Designing a minibinder for a Dolichospermum 2OG-Fe(II) oxygenase

Target, the 2OG-Fe(II) oxygenase: MLKKLSVEVGKVIQKFPYFKPYLNFALLPNCNTFYLNPLLLKAGSRVDLHIDRSLRSYCKTVEPPAFVSVLYVRVPEDMQGGELVLKSQKRQVGQIKPQTNCLIYFQGDLTHSVNAVTTVGNRLSLVCEQYSLSEDELEEIPQFTLKSRANQGNGKKQRK

Starting binder: MIIILDFPENFEGGEKTTLERLEESIEELIEELRRQREREEGRRREDEEDEKIEQFEVIFPVQ

Backbone model:
Amino acid sequence: MLKKLSVEVGKVIQKFPYFKPYLNFALLPNCNTFYLNPLLLKAGSRVDLHIDRSLRSYCKTVEPPAFVSVLYVRVPEDMQGGELVLKSQKRQVGQIKPQTNCLIYFQGDLTHSVNAVTTVGNRLSLVCEQYSLSEDELEEIPQFTLKSRANQGNGKKQRK
Amino acid sequence: MIIILDFPENFEGGEKTTLERLEESIEELIEELRRQREREEGRRREDEEDEKIEQFEVIFPVQ
């Protein structure tokens, strides 16, 4: 089921048309707000335990997303590490080995981490936080944003 | 709950899969955002390379 997209998202699709099949397949019909994060991980990268809640930078009452999805776009064949480890109440409930073309969903309230990556190339994924926001929350969230977050440098920032 | 799927593959003109074409679109988007940041800040994305994690933000509410 296709969702209605803003005019600004339509302009991105016109310039980058192959996002459209991704959006059609990956976006959940019962969610109303999507935070999409193309993520590059290089050798030595890891992501410490966290819950994704990126929209809280705009609205402090936002709960964790209903679901988080990850599409593994490019996983080098010689990559070691980089596993997604999922926890509930401090118990490991899943571990996913990245595989190119794999699309996973997990409940957004699961704490998760990414084990350190050992590879020469880059691992590329599309991470999408999929939310069901209230009308009041929707008024506080930008109608559309497209920007780089590299201003914060590397290392300790957790968002996934 | 954890669900695992394969992203659907298509055959279109040429030999590239839908995923490979998506990868190209993502890399083009990343390059454009790097240039946009450089123009807004008057320099490159950062002093130099060696970023271990690079992230971009796209937010879209559905009306």

Every structure and outcome here comes from computed predictions, not from measurements of binding.

Q: Binder F7, in the loop after the first strand, rests against target Y22, F25, L71 and N101. Is F7Y predicted to harm or help the complex?

A: It is predicted to help, and this candidate becomes the best design so far. Y7 keeps those contacts and adds a hydrogen bond to the backbone of target Y22. The ring still fills its largely hydrophobic site, so the gain probably comes from the new hydroxyl finding a partner.

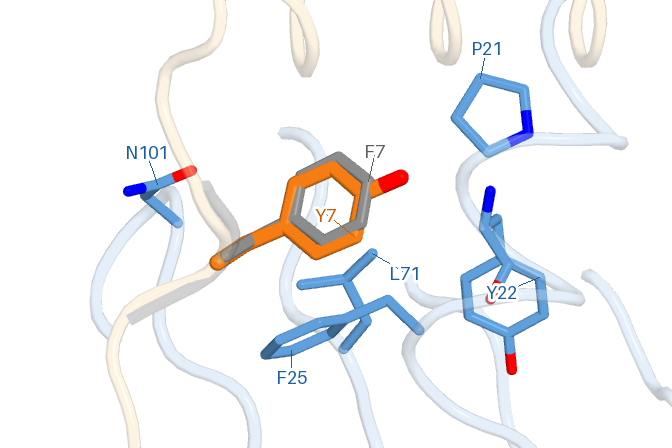
F7Y among target Y22, F25, L71 and N101, with the old side chain gray, the new one orange and target residues blue. These views use one predicted model apiece and draw its polar contacts as dashes; the discussion ignores those that don't recur across predictions.

Q: Binder L33, in the first helix, touches target L146 and S148. Binder E57, in the second strand, contacts target Y35 and Y58 and holds K147 by a salt bridge and backbone pairing. Is the binder improved by L33I+E57N?

A: It appears not; predicted binding worsens, and both mutations are dropped. I33 keeps only target L146, and N57 only Y35. A looser hold on the target's L146–S148 stretch may be the cause, though either mutation could be responsible.

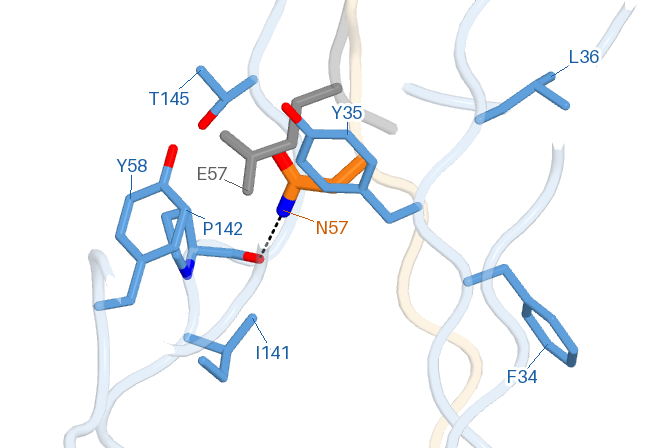
E57N near target Y35, Y58 and T145, with the old binder laid onto the new pose.

Q: Binder E41, in the second helix, has no steady target contact, while I53, in the second strand, leans on target L41. Should E41Y+I53F go into the affinity-maturation round?

A: Optional; predicted binding seems unaffected, and neither is kept. Y41 also stays clear of the target, and F53 reaches target L39 as well as L41. There seems to be room for a ring here, but little reward.

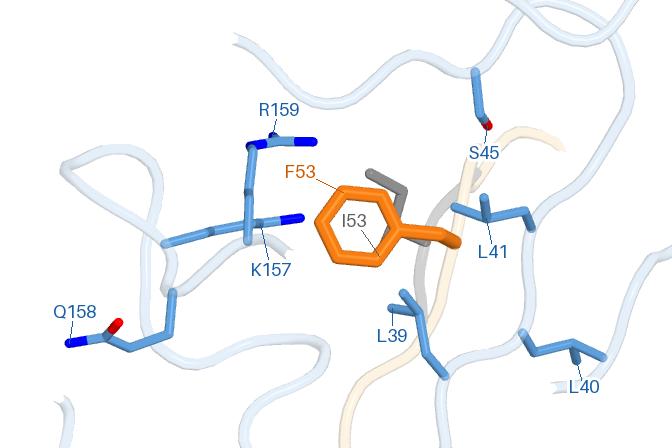
I53F beside target L39, L40 and L41.

Q: Binder I26, in the first helix, nestles among target F19, V73, L124 and L126. Binder E51, in a loop, grazes target K42. Is I26D+E51W expected to be harmful or helpful?

A: Very harmful in the prediction, so the pair is discarded. The model cannot place this binder with confidence, leaving no new contacts to read. The likelier culprit is D26, since burying a charge among hydrophobic side chains costs it its water, but W51 is not tested alone.

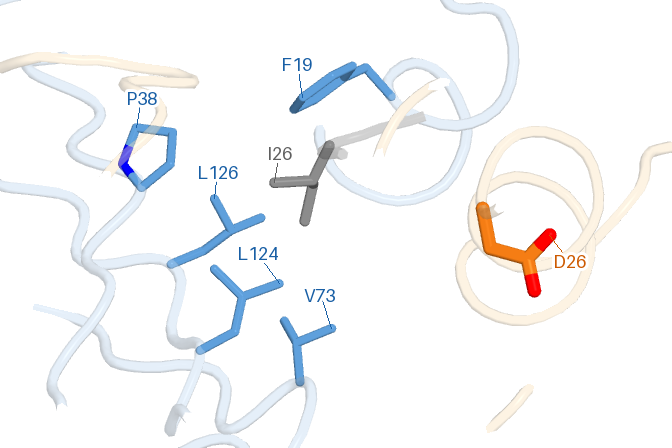
I26D near target F19, V73, L124 and L126, with the variant laid onto the earlier design's pose.

Q: Binder S25, in the first helix, lies against target F16 and F19 and hydrogen-bonds to the backbone of Y18. Binder E54 pairs its backbone with target L40. Does S25Y+E54D improve the binder?

A: Apparently not; computed binding falls, and the candidate is set aside. No reliable bound arrangement emerges, so any explanation is tentative. Tyrosine may be too bulky for the serine's place, and aspartate is less suited to strands than glutamate.

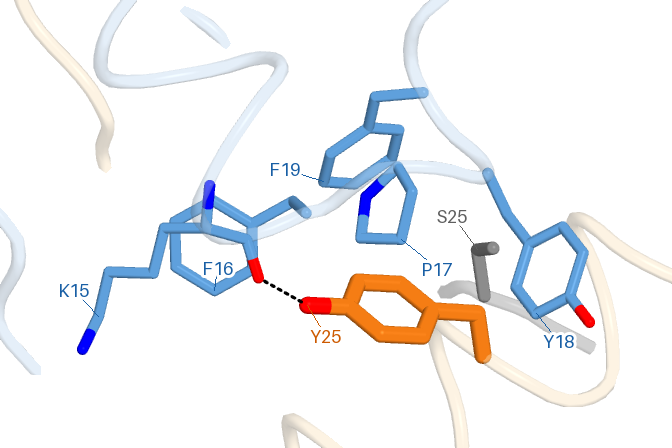
S25Y beside target F16, Y18 and F19.

Q: Binder I26 sits in the hydrophobic patch of target F19, V73, L124 and L126. Binder I59, in the second strand, touches target Y35, L55, Y58 and T145. Does I26V+I59L belong in the affinity-maturation round?

A: Yes; it seems to boost predicted binding greatly, and it becomes the best design so far. V26 gives up target V73 but keeps the rest of the patch, while L59 retains its neighbors and also reaches P142. Both stay hydrophobic, so a better fit of shape is plausible, although the credit cannot be divided.

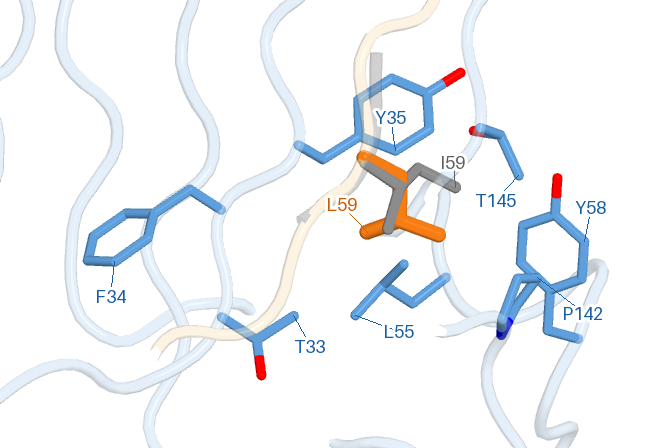
I59L among target Y35, L55, Y58, P142 and T145.

Q: In the second strand, binder Q55 touches target L39 and hydrogen-bonds to R149. Binder E57 now hydrogen-bonds to target Y35, Y58 and T145 and pairs with the K147 backbone. Does Q55E+E57P harm or help the modelled complex?

A: Neither; it is roughly neutral in the model and is not adopted. E55 forms salt bridges with target R149 and R159. P57 loses the side-chain hydrogen bonds but still touches target Y35 and pairs with K147. Gains may offset losses, or the backbone pairing may matter more than the glutamate does.

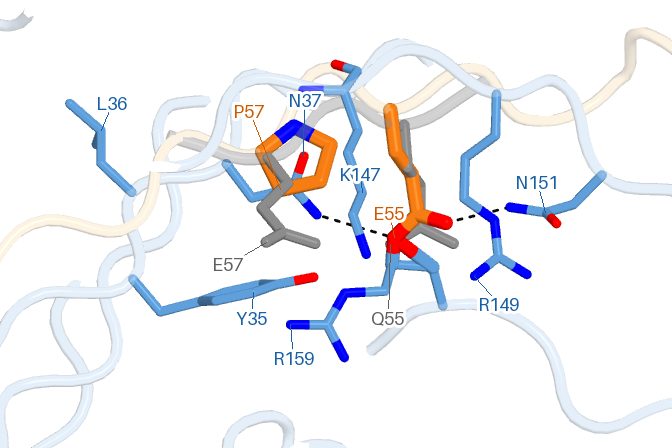
Q55E+E57P with target Y35, N37, K147, R149 and R159.

Q: Binder R37, late in the first helix, rests on target S148. Is the binder improved by R37H?

A: It appears not; binding is predicted to weaken, so arginine stays. H37 keeps target S148 and adds a hydrogen bond to N151, while the backbone bond from binder L33 to target S148 disappears, along with some packing elsewhere. The contacts do not clearly explain the decline.

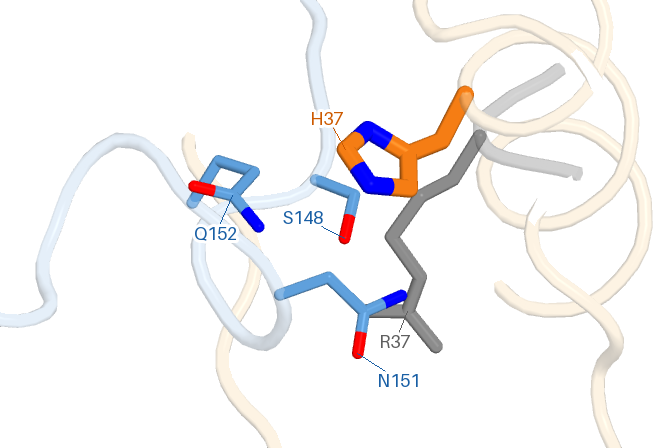
R37H near target S148, N151 and Q152.

Q: Binder F56 lies on target P38 and S148 and makes backbone bonds to N37 and P38. Its neighbor E57 contacts target Y35, Y58, T145, K147 and R149. Should F56K+E57T go forward for affinity maturation?

A: No; it seems to undermine predicted binding severely and is left out. K56 takes over target Y35, K147 and R149, former partners of position 57, while T57 pairs with target L36, previously the partner of binder V58. The strand appears to slip by one residue, perhaps because it loses its aromatic anchor, though the two mutations act together.

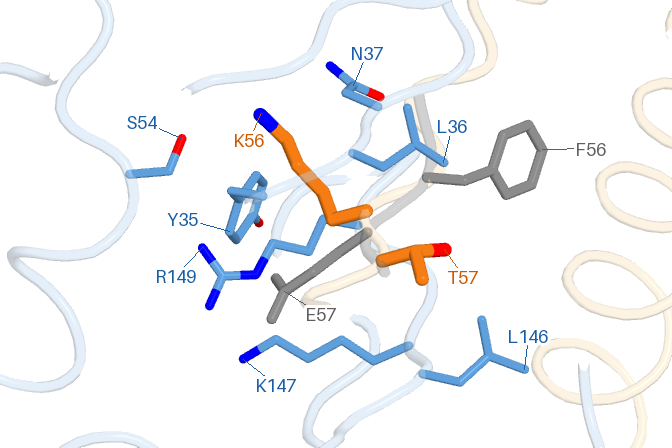
F56K+E57T with target Y35, L36, K147 and R149.

Q: Binder Y7 fits among target Y22, F25 and L71 and bonds through its backbone to N101. Binder E49, in the second helix, has no steady target contact. Is Y7P+E49K computed to be harmful or helpful?

A: Strongly harmful by computation, and neither mutation is retained. The binder's placement becomes uncertain. Proline removes the ring, the hydroxyl and the backbone NH at once, which makes it a more probable cause than K49.

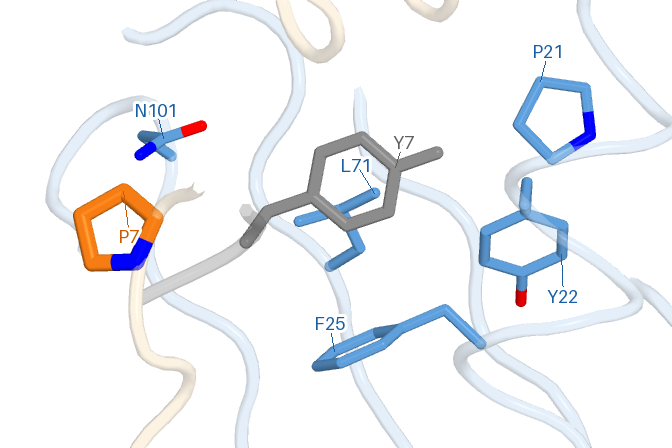
Y7P near target Y22, F25, L71 and N101, with the variant laid onto the earlier design's pose.

Q: Binder L19, early in the first helix, meets target L71, V73, T100 and N101. Binder P61, late in the second strand, touches target Q143. Does L19I+P61Q make a better binder?

A: It appears so; predicted binding improves, giving a new best design so far. I19 keeps the same neighbors. Q61 hydrogen-bonds to the backbones of target L138, I141 and P142 and pairs its own backbone with Q143. Glutamine offers hydrogen-bond donors that proline lacks, which may explain the gain, but a contribution from I19 cannot be excluded.

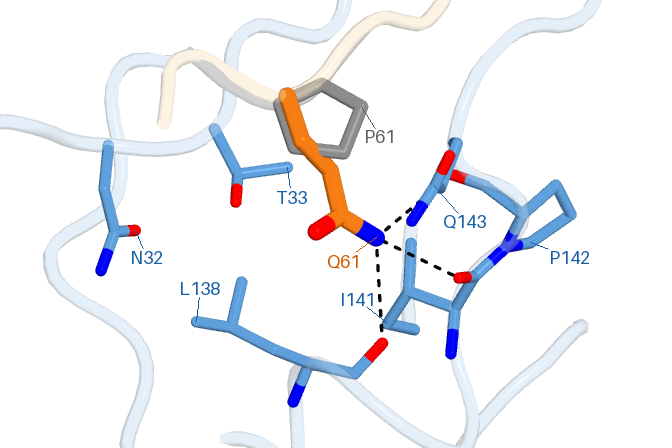
P61Q with target L138, I141, P142 and Q143.

Q: Binder E51 only brushes target K42, and the binder's last residue, Q63, only brushes target K4 and Q143. Should E51L+Q63D enter the affinity-maturation round?

A: Optional; computed binding is about the same, and the pair is passed over. L51 skims target K42 and N151, and D63 skims K4. Both probably remain too loosely engaged to matter.

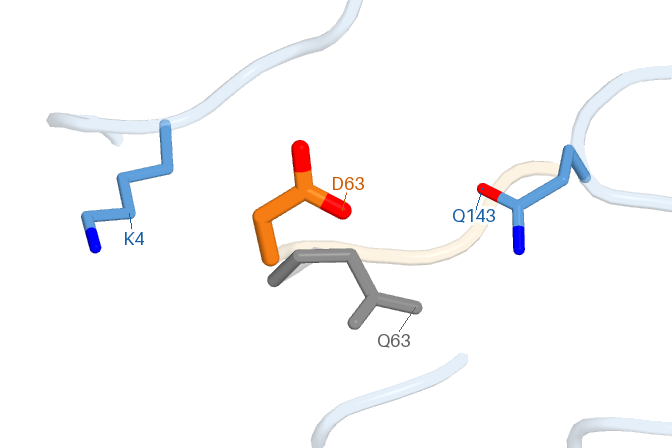
Q63D near target K4 and Q143.

Q: Binder E51 has its glancing contact with target K42, while binder Q55 now hydrogen-bonds to target N37 and R149. Is E51L+Q55E predicted to harm or help?

A: Neither; the prediction is roughly neutral, so the design stays as it is. L51 settles against target N151, and E55 trades the hydrogen bond to R149 for a salt bridge. Replacing one good polar interaction with another may yield little when water competes for both.

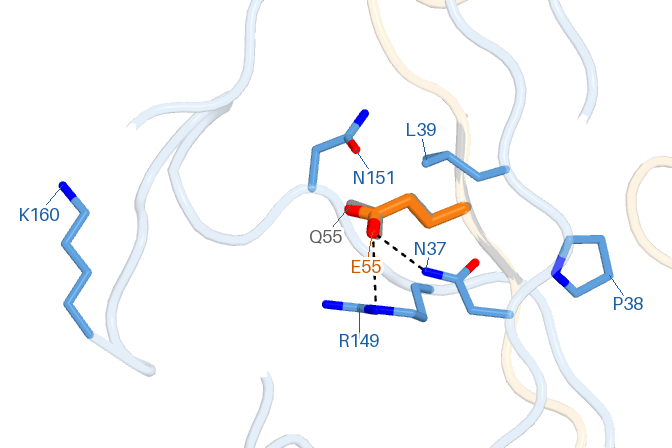
Q55E beside target N37, L39 and R149.

Q: Binder I4, in the first strand, lightly touches target I96, C102, L103 and I104. Binder E9, in the following loop, hydrogen-bonds to target N101. Is the binder improved by I4L+E9Q?

A: It appears not; predicted binding hardly changes, and neither is taken up. L4 rests on target I96, and Q9 keeps the hydrogen bond to N101, which suggests that this bond does not need a charge.

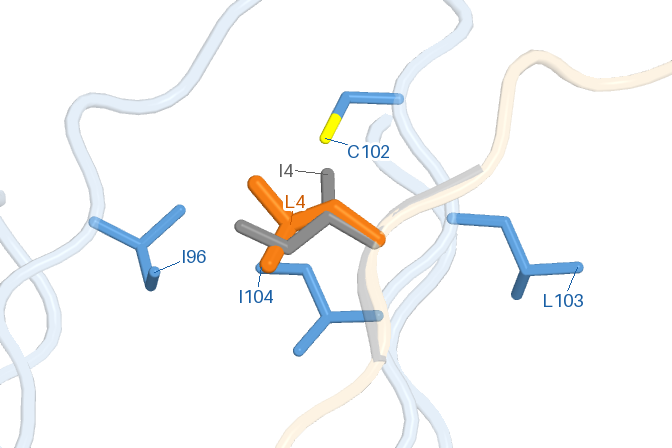
I4L near target I96, C102, L103 and I104.

Q: Binder L33 lies against target L146 and K147, with a backbone bond to S148. Binder V62, closing the second strand, touches target F34 and pairs with N32. Should L33S+V62T be carried into affinity maturation?

A: No; predicted binding drops sharply, and the candidate is rejected. S33 holds target S148 but loses L146 and K147, whereas T62 keeps F34 and N32 and adds K3. Lost hydrophobic cover on target L146 is a reasonable suspect, though a polar group beside F34 may also cost something.

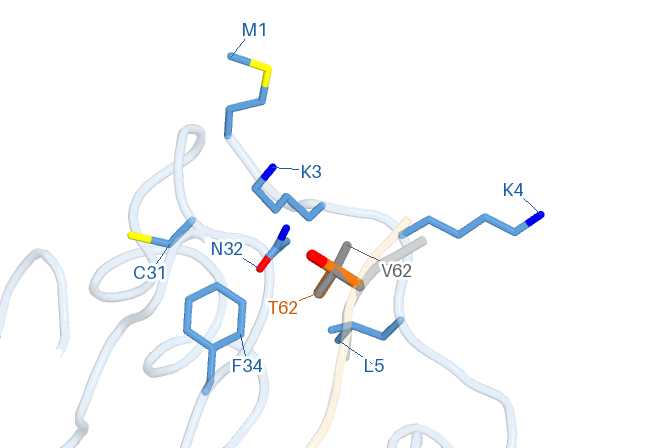
V62T with target K3, N32 and F34.

Q: Binder D6, in the first strand, makes only faint contact with target F25 and N101. Binder Q55 bonds to target N37 and R149. Is D6N+Q55E expected to hurt or help the complex?

A: Neither; it is computed to be roughly neutral and is not kept. N6 remains marginal, and E55 again forms the salt bridge with target R149. Every candidate carrying Q55E comes out level, suggesting that amide and acid serve equally well here.

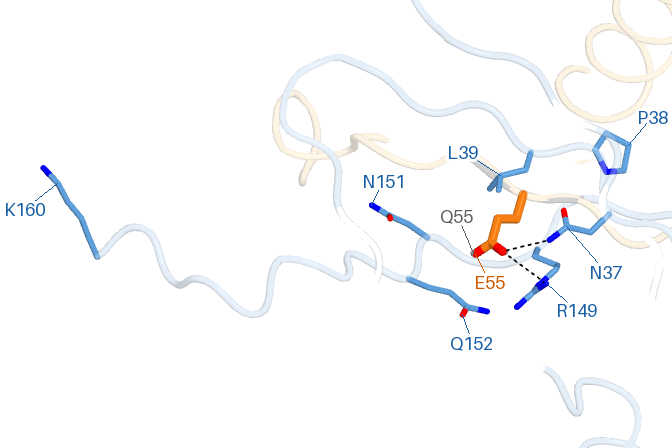
Q55E with target N37, L39, R149 and N151.

Q: Binder R43, in the second helix, makes no lasting target contact, and binder Q63 grazes target K4 and Q143. Does R43Y+Q63D improve the binder?

A: Seemingly not; modelled binding holds steady, and both are left behind. Neither Y43 nor D63 engages the target steadily, which probably explains the lack of effect.

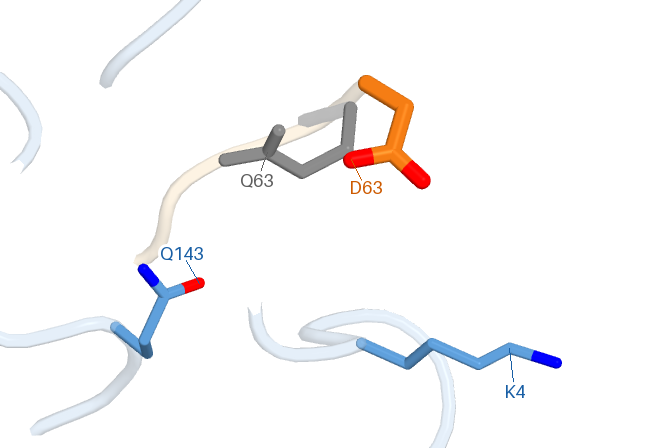
Q63D beside target K4 and Q143.

The best design overall carries F7Y+L19I+I26V+I59L+P61Q. It has a confidently modelled interface and is predicted to bind far better than the starting binder.

Final binder: MIIILDYPENFEGGEKTTIERLEESVEELIEELRRQREREEGRRREDEEDEKIEQFEVLFQVQ

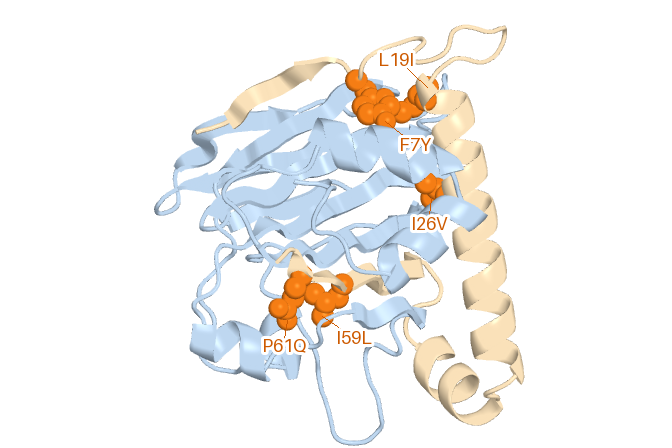
The final complex, with the target pale blue, the binder pale orange and side chains that differ from the start as orange spheres.

The predictions favor a binder that pairs both strands with the target's backbone and lays a helix across its hydrophobic patch. The first strand follows target L103 and Y105, then leads to binder position 7, where tyrosine supplies a ring for target Y22, F25 and L71 plus a backbone-seeking hydroxyl. The helix is best served by aliphatic residues at 19, 22, 26, 29 and 33, covering target F19, V73, L124, L126 and L146, with a small serine at 25 and arginine rather than histidine at 37.

In the second strand, the favored binder residues are phenylalanine at 56 against target P38, leucine at 59 against Y35, L55 and Y58, and glutamine at 61 to bond with the backbone around L138 and P142. Binder F60 and V62 cover target F34. Position 55 accepts glutamine or glutamate, and 57 tolerates proline alongside E55.

The predictions argue against a charge at binder position 26, bulk at 25, proline at 7, a small polar residue at 33 and changes that shift the second strand's pairing, although each warning comes from a paired mutation. The changes tried at binder positions 4, 6, 9, 41, 43, 53 and 63, and leucine at 51, offer little predicted gain.